Engineer: The target is an outer membrane protein from Helicobacter.

Target sequence: MIVLKKLSKHFRIILFLGIIPLYSMDLDSFYQQVHKQSLQKNYIHFRHRKLLSLEAYHLLTPQEKLSLKYSLILVSSQIESFIYLNTLSGVGISTQKGSHLQFDIKYYETLKDIGIGGKFHAMCVLPYFDKCILLGFEAF

Starting minibinder sequence: DDLSWLVNASALAYIYDAIKDTEENKEIKRQILILIQAAHVKVKDPEIKKLIIEDLQSIADDSDDEKLKEIFEEFYAEQKALEQ

Modelled complex:
């Protein structure tokens, strides 16, 4: 149990604090590559999964979107505003690129600390944008 | 729910690939693998379980870390035994 607690603690650092400065530039570069390739090919492969940018996803036809169940969406954007429709449903944000994303309520304080105008990277799994996870951030 | 576990496992696999394969990072990468395995255990939908196990297998196949491969092999054997 002590080892599992250390693993859990270390994992939190990796997700939110410990790894973010080391790979934030890599996240931007990787996002731009995925975005460019998504615009050309609709998606790329990430291991056994399909992966595309949010912007490329919005340009797809409805038929093209049907084949993307469980595909991965990368988001790189800035927080425009916080949207709360129901405190039990989690944390909603509007991005400066016009998208609405929803995160588990446990991300509320972290997203507030990032703040409006803060840059973030997230991953969502199609077809739902109500279960996104924060990959990294850069306070504004 | 099962979708929440899938997005967590997928993000962990993404972070795994973002971390450099150095000696200093081996233990952190092993811990990430174990967290992905824990997510797989929580999932009930067989289709979603398959997506996660395939990511785990791909990680193990790509790794030159013998201990990491052993961790996955033991996990996979346990999961196959439970399918009996």
């Amino acid at each position: 149990m002590i080892v599992l607690k250390k693993l859990s603690k270390h994992f939190r650092i990796i997700l939110f604090l410990g790894i973010i400065p080391l790979y934030s530039m890599d996240l931007d570069s990787f996002y731009q590559q995925v975005h460019k390739q998504s615009l050309q090919k609709n998606y790329i492969h990430f291991r056994h999964r399909k992966l595309l940018s949010l912007e490329a996803y919005h340009l797809l036809t409805p038929q093209e979107k049907l084949s993307l169940k469980y595909s991965l969406i990368l988001v790189s954007s800035q927080i425009e505003s916080f949207i709360y429709l129901n405190t039990l449903s989690g944390v909603g944000i509007s991005t400066q690129k016009g998208s609405h994303l929803q995160f588990d309520i446990k991300y509320y304080e972290t997203l507030k600390d990032i703040g409006i105008g803060g840059k973030f990277h997230a991953m969502c799994v199609l077809p739902y944008f109500d279960k996104c996870i924060l990959l990294g951030f850069e306070a504004f | 729910d099962d979708l929440s576990w899938l997005v967590n496992a997928s993000a962990l696999a993404y972070i795994y690939d973002a971390i450099k394969d150095t000696e200093e990072n081996k233990e952190i990468k092993r811990q990430i693998l174990i967290l992905i395995q824990a997510a797989h255990v929580k999932v009930k939908d067989p289709e979603i379980k398959k997506l996660i196990i395939e990511d785990l297998q791909s990680i193990a196949d790509d790794s030159d870390d013998e201990k990491l491969k052993e961790i996955f092999e033991e996990f996979y054997a346990e999961q196959k035994a439970l399918e009996q």

Analyst: Every structure here is predicted, and every outcome comes from comparing computed interfaces rather than from measurement.

Engineer: What does the first swap, p.Asp55Leu in the binder's third helix, do?

Analyst: Computed binding stays about level. Asp55 forms a salt bridge with target Arg49, whereas leucine rests against target Arg47. Binder Ala18 and Ile19 gain contacts along target Leu22 to Ser24, and binder Glu54 leaves target His48. Gains and losses may cancel, and the starting sequence remains the working design.

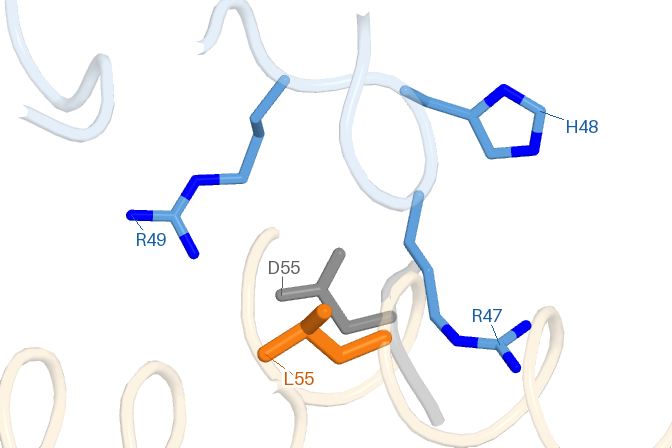
The p.Asp55Leu swap beside target Arg47, His48 and Arg49, with the old side chain gray, the new one orange and target residues blue. Here and below, any dashes link polar atoms that lie close in one sampled model; the text goes by what most predictions agree on, which may be fewer bonds.

Engineer: What about p.Ala18Gly, in the first helix?

Analyst: It is predicted to strengthen binding and enters the working design. Alanine has no stable contact, and glycine only grazes target Leu27 and Phe30. However, the binder shifts, and its Tyr14 gains target Tyr31, Val34 and Leu51. Removing a methyl group may let that nearby ring settle further into a hydrophobic patch.

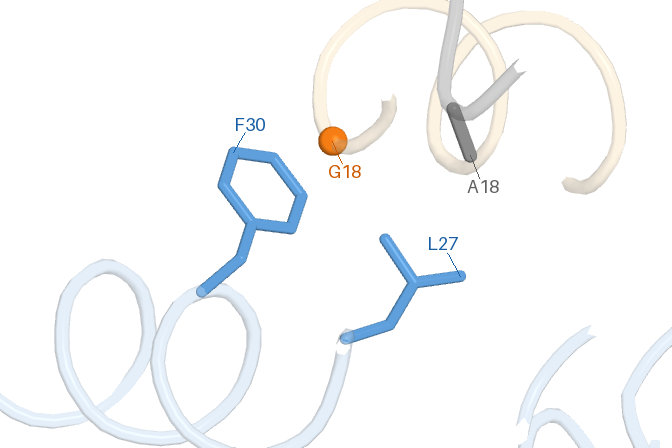
The p.Ala18Gly swap with target Leu27 and Phe30.

Engineer: How does p.Ser58Gln/p.Ile59Trp fare in the third helix?

Analyst: Computed binding goes down sharply, so neither swap is kept. Both new side chains still lie against target Arg47, but Ser58's hydrogen bonds to it disappear, and binder Tyr14 loses its new contacts. Extra bulk beside the arginine may displace the binder, though this design cannot separate the two swaps.

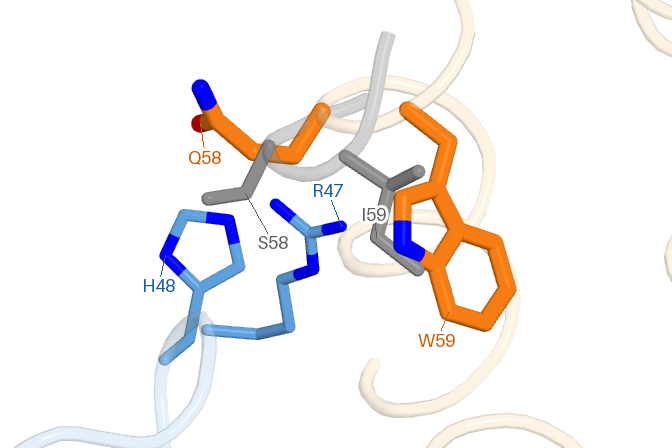
The p.Ser58Gln/p.Ile59Trp swaps with target Arg47 and His48.

Engineer: And p.Asp1Thr/p.Ser4Asn, at the binder's N-terminal end?

Analyst: The predicted effect is negative, and the pair is dropped. Asn4 makes fuller contact with target Lys131 than serine does, but Thr1 only brushes that lysine, where Asp1 forms a salt bridge. Losing the charge pair is a plausible cause, although neither swap is seen alone.

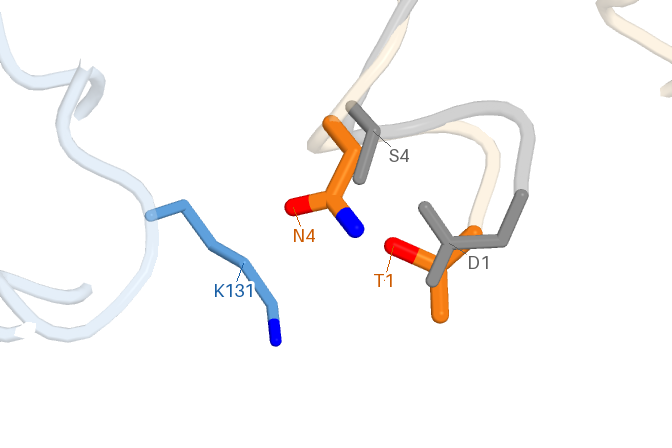
The p.Asp1Thr/p.Ser4Asn swaps with target Lys131.

Engineer: What comes of p.Leu3Phe/p.Ile28Leu, in the first and second helices?

Analyst: Computed binding goes up, and both join the working design. Binder Leu3 touches target Tyr128 and Lys131; phenylalanine keeps those and adds Tyr70, Val125, Leu126 and Pro127. Binder position 28 trades a glancing contact with target Met25 for packing against Leu22, and binder Asn8 gains target Phe16. A broad aromatic ring seems suited to its largely nonpolar surroundings, but the credit belongs to the pair.

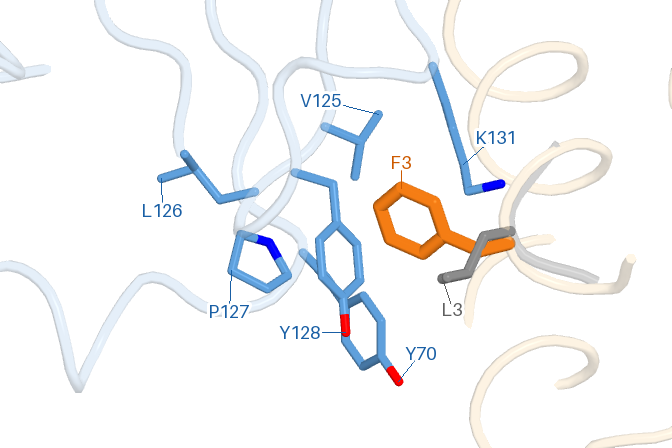
The p.Leu3Phe swap with target Tyr70, Val125 to Tyr128, and Lys131.

Engineer: What about p.Asn8Thr/p.Leu33Ile, in those same two helices?

Analyst: This design is predicted to weaken binding greatly and is set aside. Asn8 lies against target Phe16, while threonine merely skims target Ile133. Binder position 33 has no lasting contact in either form. The binder moves, pulling its Tyr14 off target Tyr31, Val34 and Leu51. Both new residues branch near the backbone, which can disturb helix packing, so either could contribute.

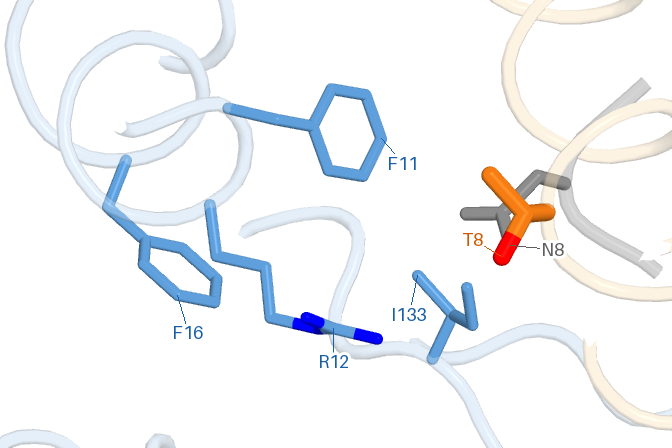
The p.Asn8Thr swap with target Phe11, Arg12, Phe16 and Ile133.

Engineer: And p.Ile19Trp, in the loop after the first helix?

Analyst: Computed binding goes down, so Ile19 stays. Isoleucine sits against target Met25, whereas tryptophan finds no consistent partner. The binder repositions, gaining some contacts but losing those of its Asn8 with target Phe16 and its Tyr14 with target Tyr31 and Val34. The indole may be too large for this spot.

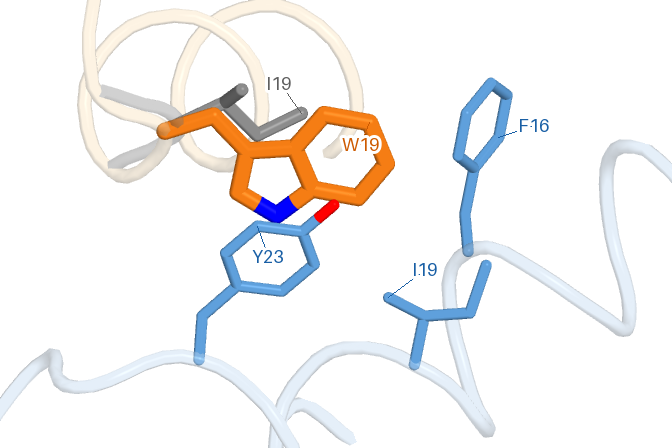
The p.Ile19Trp swap with target Phe16, Ile19 and Tyr23, the old binder overlaid on the new pose.

Engineer: What does p.Glu54Asp do in the third helix?

Analyst: The predicted effect is neutral, and Glu54 is retained. Either acid lies against target His48, suggesting that this contact tolerates a shorter side chain. Binder Leu28 loses target Leu22 at no evident cost.

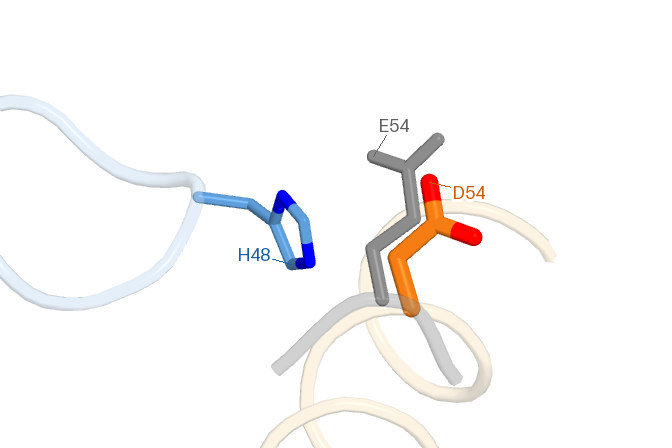
The p.Glu54Asp swap with target His48.

Engineer: How about p.Ala11Leu/p.Leu28Ile, which changes the first helix and restores the original residue in the second?

Analyst: The predicted effect is strongly negative, and both are discarded. Ala11 sits against target Ile133, but leucine meets target Phe46 instead as the binder shifts. Ile28 loses the contact with target Leu22, and binder Phe3, Ala13 and Tyr14 also shed contacts. Position 11 may have room only for a small side chain, though the reversion clouds that inference.

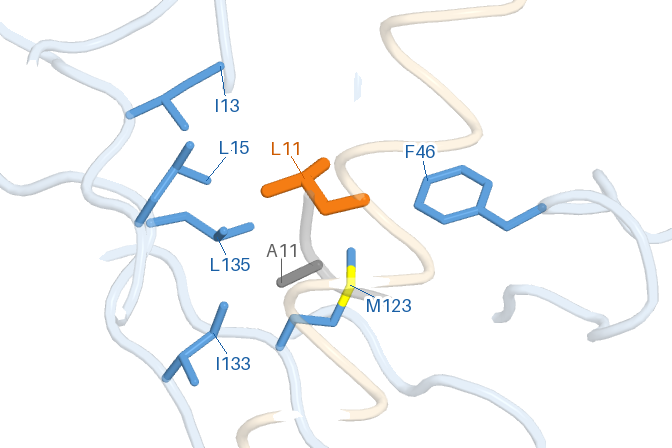
The p.Ala11Leu swap with target Phe46, Met123, Ile133 and neighbors.

Engineer: What happens with p.Tyr14Ile, in the first helix?

Analyst: Computed binding hardly changes, and the working design keeps tyrosine. Its ring touches target Phe30, Tyr31, Val34, Phe46, Leu51, Leu74, Met123 and Leu135, while isoleucine reaches just Phe46, Leu72 and Met123. New contacts from binder Ser10 to target Met123 and binder Leu28 to target Ile20 may compensate, but the contacts don't fully explain the tolerance.

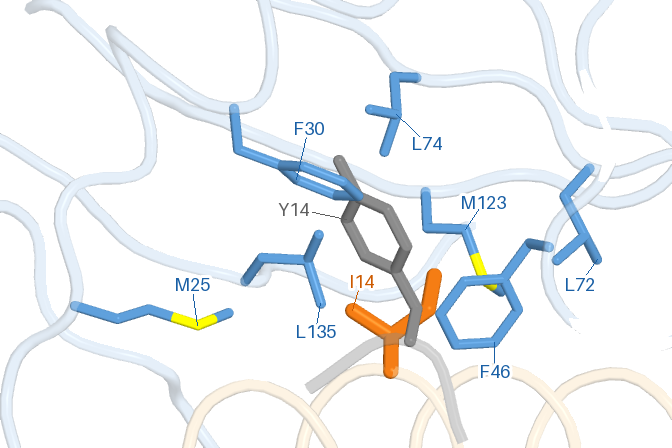
The p.Tyr14Ile swap with target Phe30, Phe46, Leu72, Met123 and neighbors.

Engineer: And p.Leu6Gln, earlier in that helix?

Analyst: Computed binding goes down steeply, so Leu6 stays. Leucine rests on target Tyr70, and with glutamine the binder cannot be placed reliably. There are no new contacts to interpret, but a polar amide is probably a poor substitute for a hydrocarbon against that ring.

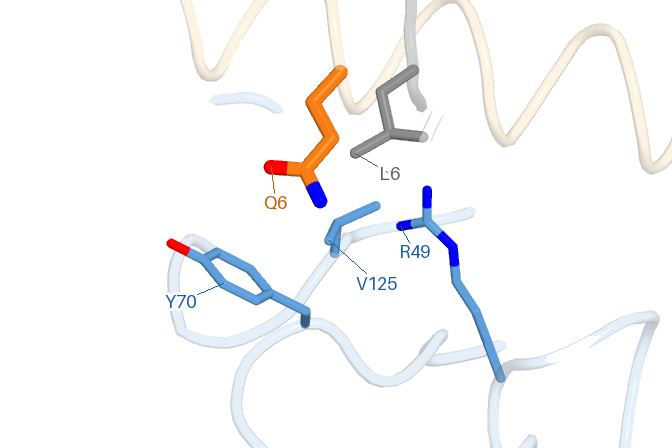
The p.Leu6Gln swap with target Arg49, Tyr70 and Val125.

Engineer: What about p.Asp17Asn/p.Gly18Asp, at the end of the first helix?

Analyst: It is predicted to weaken binding severely and is not carried forward. The binder's placement becomes uncertain. In the working design, Asp17 touches target Phe46 and pairs with Arg47, while Gly18 lies near target Leu27 and Phe30. Moving the charge along by one residue could both break the salt bridge and press a carboxylate against nonpolar surface.

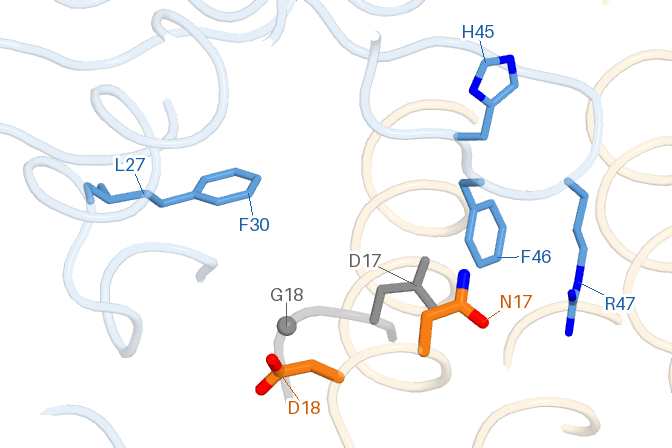
The p.Asp17Asn/p.Gly18Asp swaps with target Leu27, Phe30, Phe46 and Arg47.

Engineer: How does p.Leu51Ile do in the third helix?

Analyst: Predicted binding is essentially unchanged, so Leu51 remains. Isoleucine preserves the contact with target Tyr70 and adds Arg49, while binder Leu28 loses target Leu22. Either hydrophobic isomer appears able to cover the tyrosine.

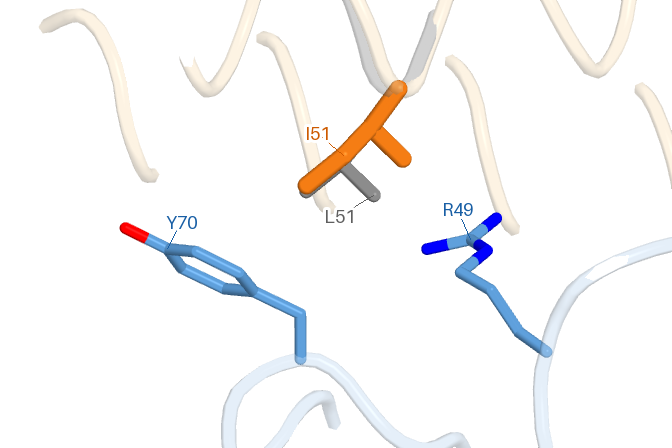
The p.Leu51Ile swap with target Arg49 and Tyr70.

Engineer: What does p.Ile59Trp do on its own?

Analyst: It has a large negative predicted effect and is rejected. Ile59 lies against target Arg47, and tryptophan leaves no dependable bound arrangement. This suggests the bulky ring could account for the earlier loss alongside p.Ser58Gln, although the working design has changed since then.

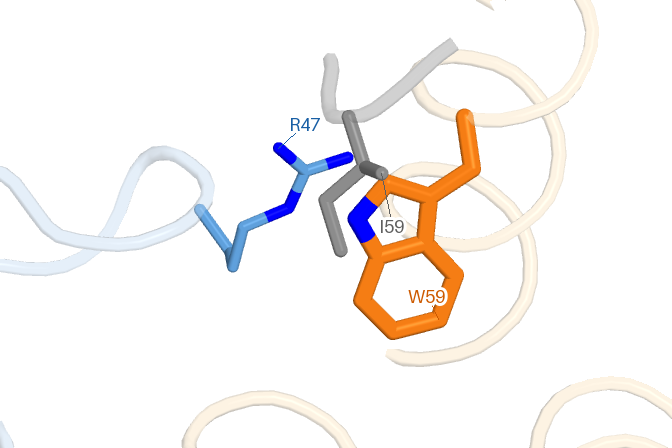
The p.Ile59Trp swap with target Arg47.

Engineer: And p.Asp55Gln, a turn earlier in that helix?

Analyst: Computed binding holds roughly steady, and Asp55 stays. Glutamine replaces the salt bridge to target Arg49 with a hydrogen bond. Since leucine is also tolerated here, this particular charge seems dispensable.

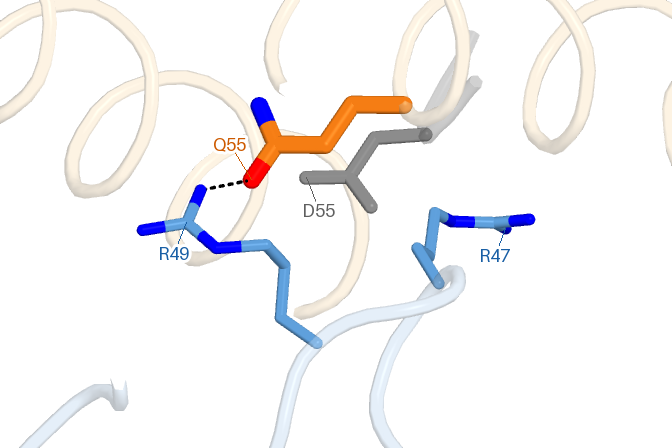
The p.Asp55Gln swap with target Arg47 and Arg49.

Engineer: What about p.Asp62Val, further along the third helix?

Analyst: That swap is predicted to weaken binding, so it is left out. Asp62 forms a salt bridge with target Arg47, while valine makes no stable contact. Binder Ser58 also loses its backbone hydrogen bond with Arg47, and binder Asn8 leaves target Phe16. Binder Asp55 now touches the arginine, but apparently cannot make up for these losses.

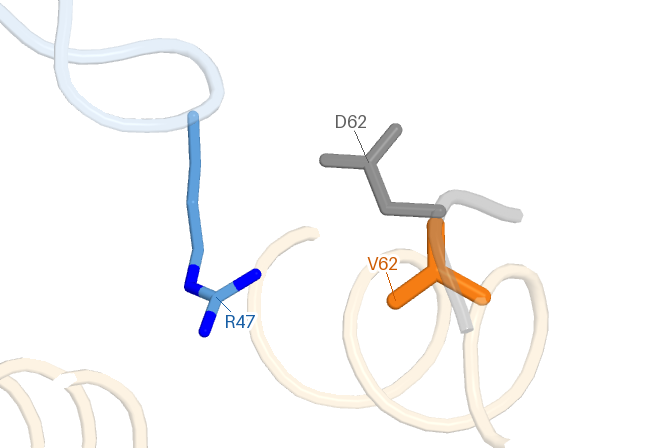
The p.Asp62Val swap with target Arg47.

Engineer: How does p.Phe3His fare near the start of the first helix?

Analyst: Computed binding goes down a long way, and Phe3 is kept. Histidine hydrogen-bonds to target Tyr128 and still touches Lys131, but gives up Tyr70, Val125, Leu126 and Pro127. The binder shifts, and its Asn8 and Tyr14 lose contacts too. This site seems to favor hydrophobic surface, which a smaller, polar ring supplies poorly.

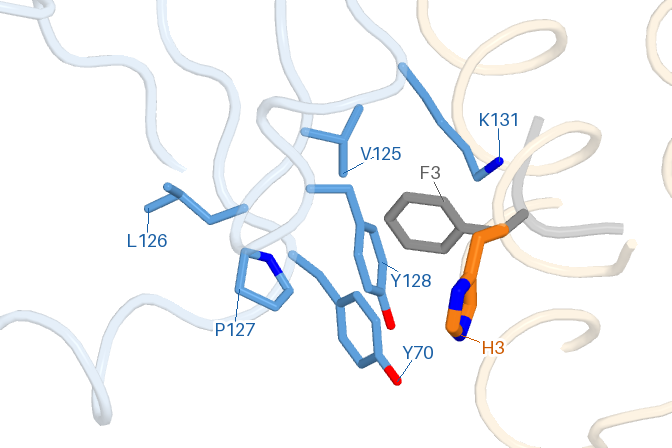
The p.Phe3His swap with target Tyr70, Val125 to Tyr128, and Lys131.

Engineer: What comes of p.Tyr14Phe/p.Leu33Ile, in the first and second helices?

Analyst: The predicted effect is positive, and this becomes the working design. Phe14 touches the same target residues as tyrosine, including Phe30, Phe46 and Met123, and binder position 33 still has no regular partner, so the contacts don't explain the gain. Removing a hydroxyl from nonpolar surroundings may reduce the cost of shedding water, but Ile33 could also act within the binder.

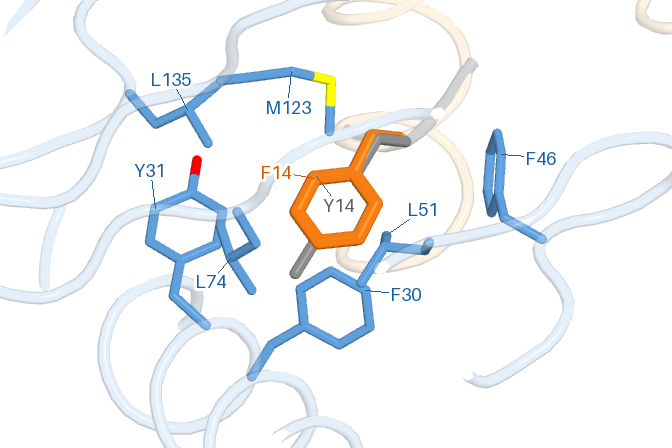
The p.Tyr14Phe swap with target Phe30, Tyr31, Phe46, Met123 and neighbors.

Engineer: And p.Asn8Ile/p.Gly18Phe, both in the first helix?

Analyst: The pair is predicted to weaken binding greatly, and neither is adopted. Asn8 touches target Phe16 and hydrogen-bonds to its backbone, whereas isoleucine only grazes target Ile133. Phe18 contacts target Leu27 and Phe30 more fully than glycine, but the binder moves and its Phe14 loses target Tyr31, Val34 and Leu51. That fits the idea that a side chain at 18 holds the neighboring ring back, though Ile8 may share the blame.

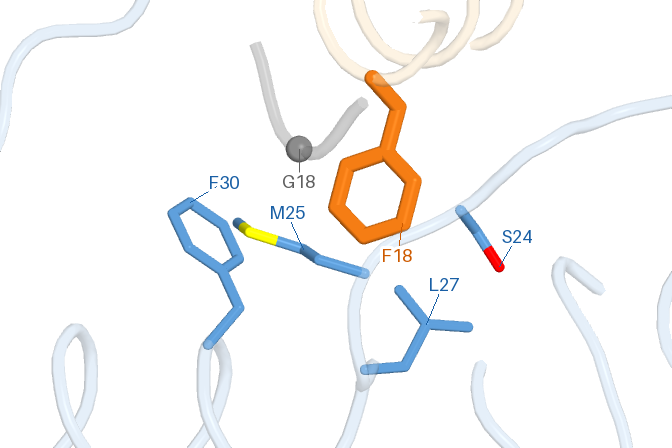
The p.Gly18Phe swap with target Ser24, Met25, Leu27 and Phe30.

Engineer: Which design comes out best overall?

Analyst: The one carrying p.Leu3Phe/p.Tyr14Phe/p.Ala18Gly/p.Ile28Leu/p.Leu33Ile. Its computed binding is far stronger than the starting design's, and its interface is predicted with confidence.

Final sequence: DDFSWLVNASALAFIYDGIKDTEENKELKRQIIILIQAAHVKVKDPEIKKLIIEDLQSIADDSDDEKLKEIFEEFYAEQKALEQ

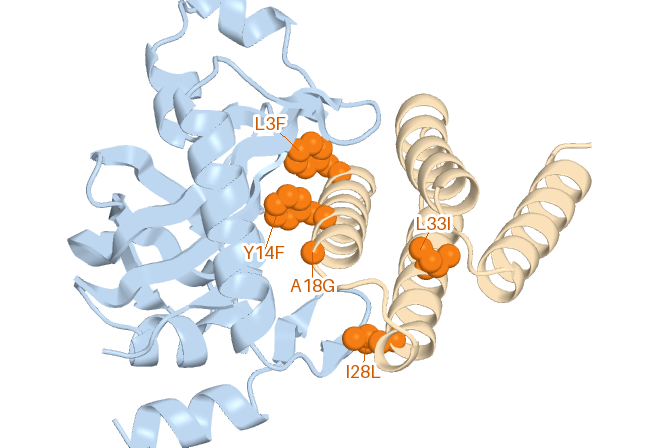
The whole final complex, with the target pale blue, the binder pale orange and side chains that differ from the start as orange spheres.

Engineer: So what does this target want from a binder?

Analyst: The predictions favor a first helix with a hydrophobic face: Phe3 against the target's Val125 to Tyr128 stretch, Leu6 on target Tyr70, and Phe14 among target Phe30, Phe46 and Met123, where tyrosine and isoleucine are also tolerated. They favor glycine at binder position 18. On evidence from paired swaps only, they also favor a small Ala11, Asn8 beside target Phe16, and Asp1 opposite target Lys131.

Around target Arg47, the preferred binder residues are the acids Asp17 and Asp62, a hydrogen-bonding Ser58 and a moderately sized Ile59, with the clearest evidence for 59 and 62. Binder positions 51 and 54 accept conservative swaps, and 55 can do without its charge. The models argue against polar residues at binder positions 3 and 6, tryptophan at 19 or 59, bulk or charge at 18, and removing the acids that pair with target Arg47.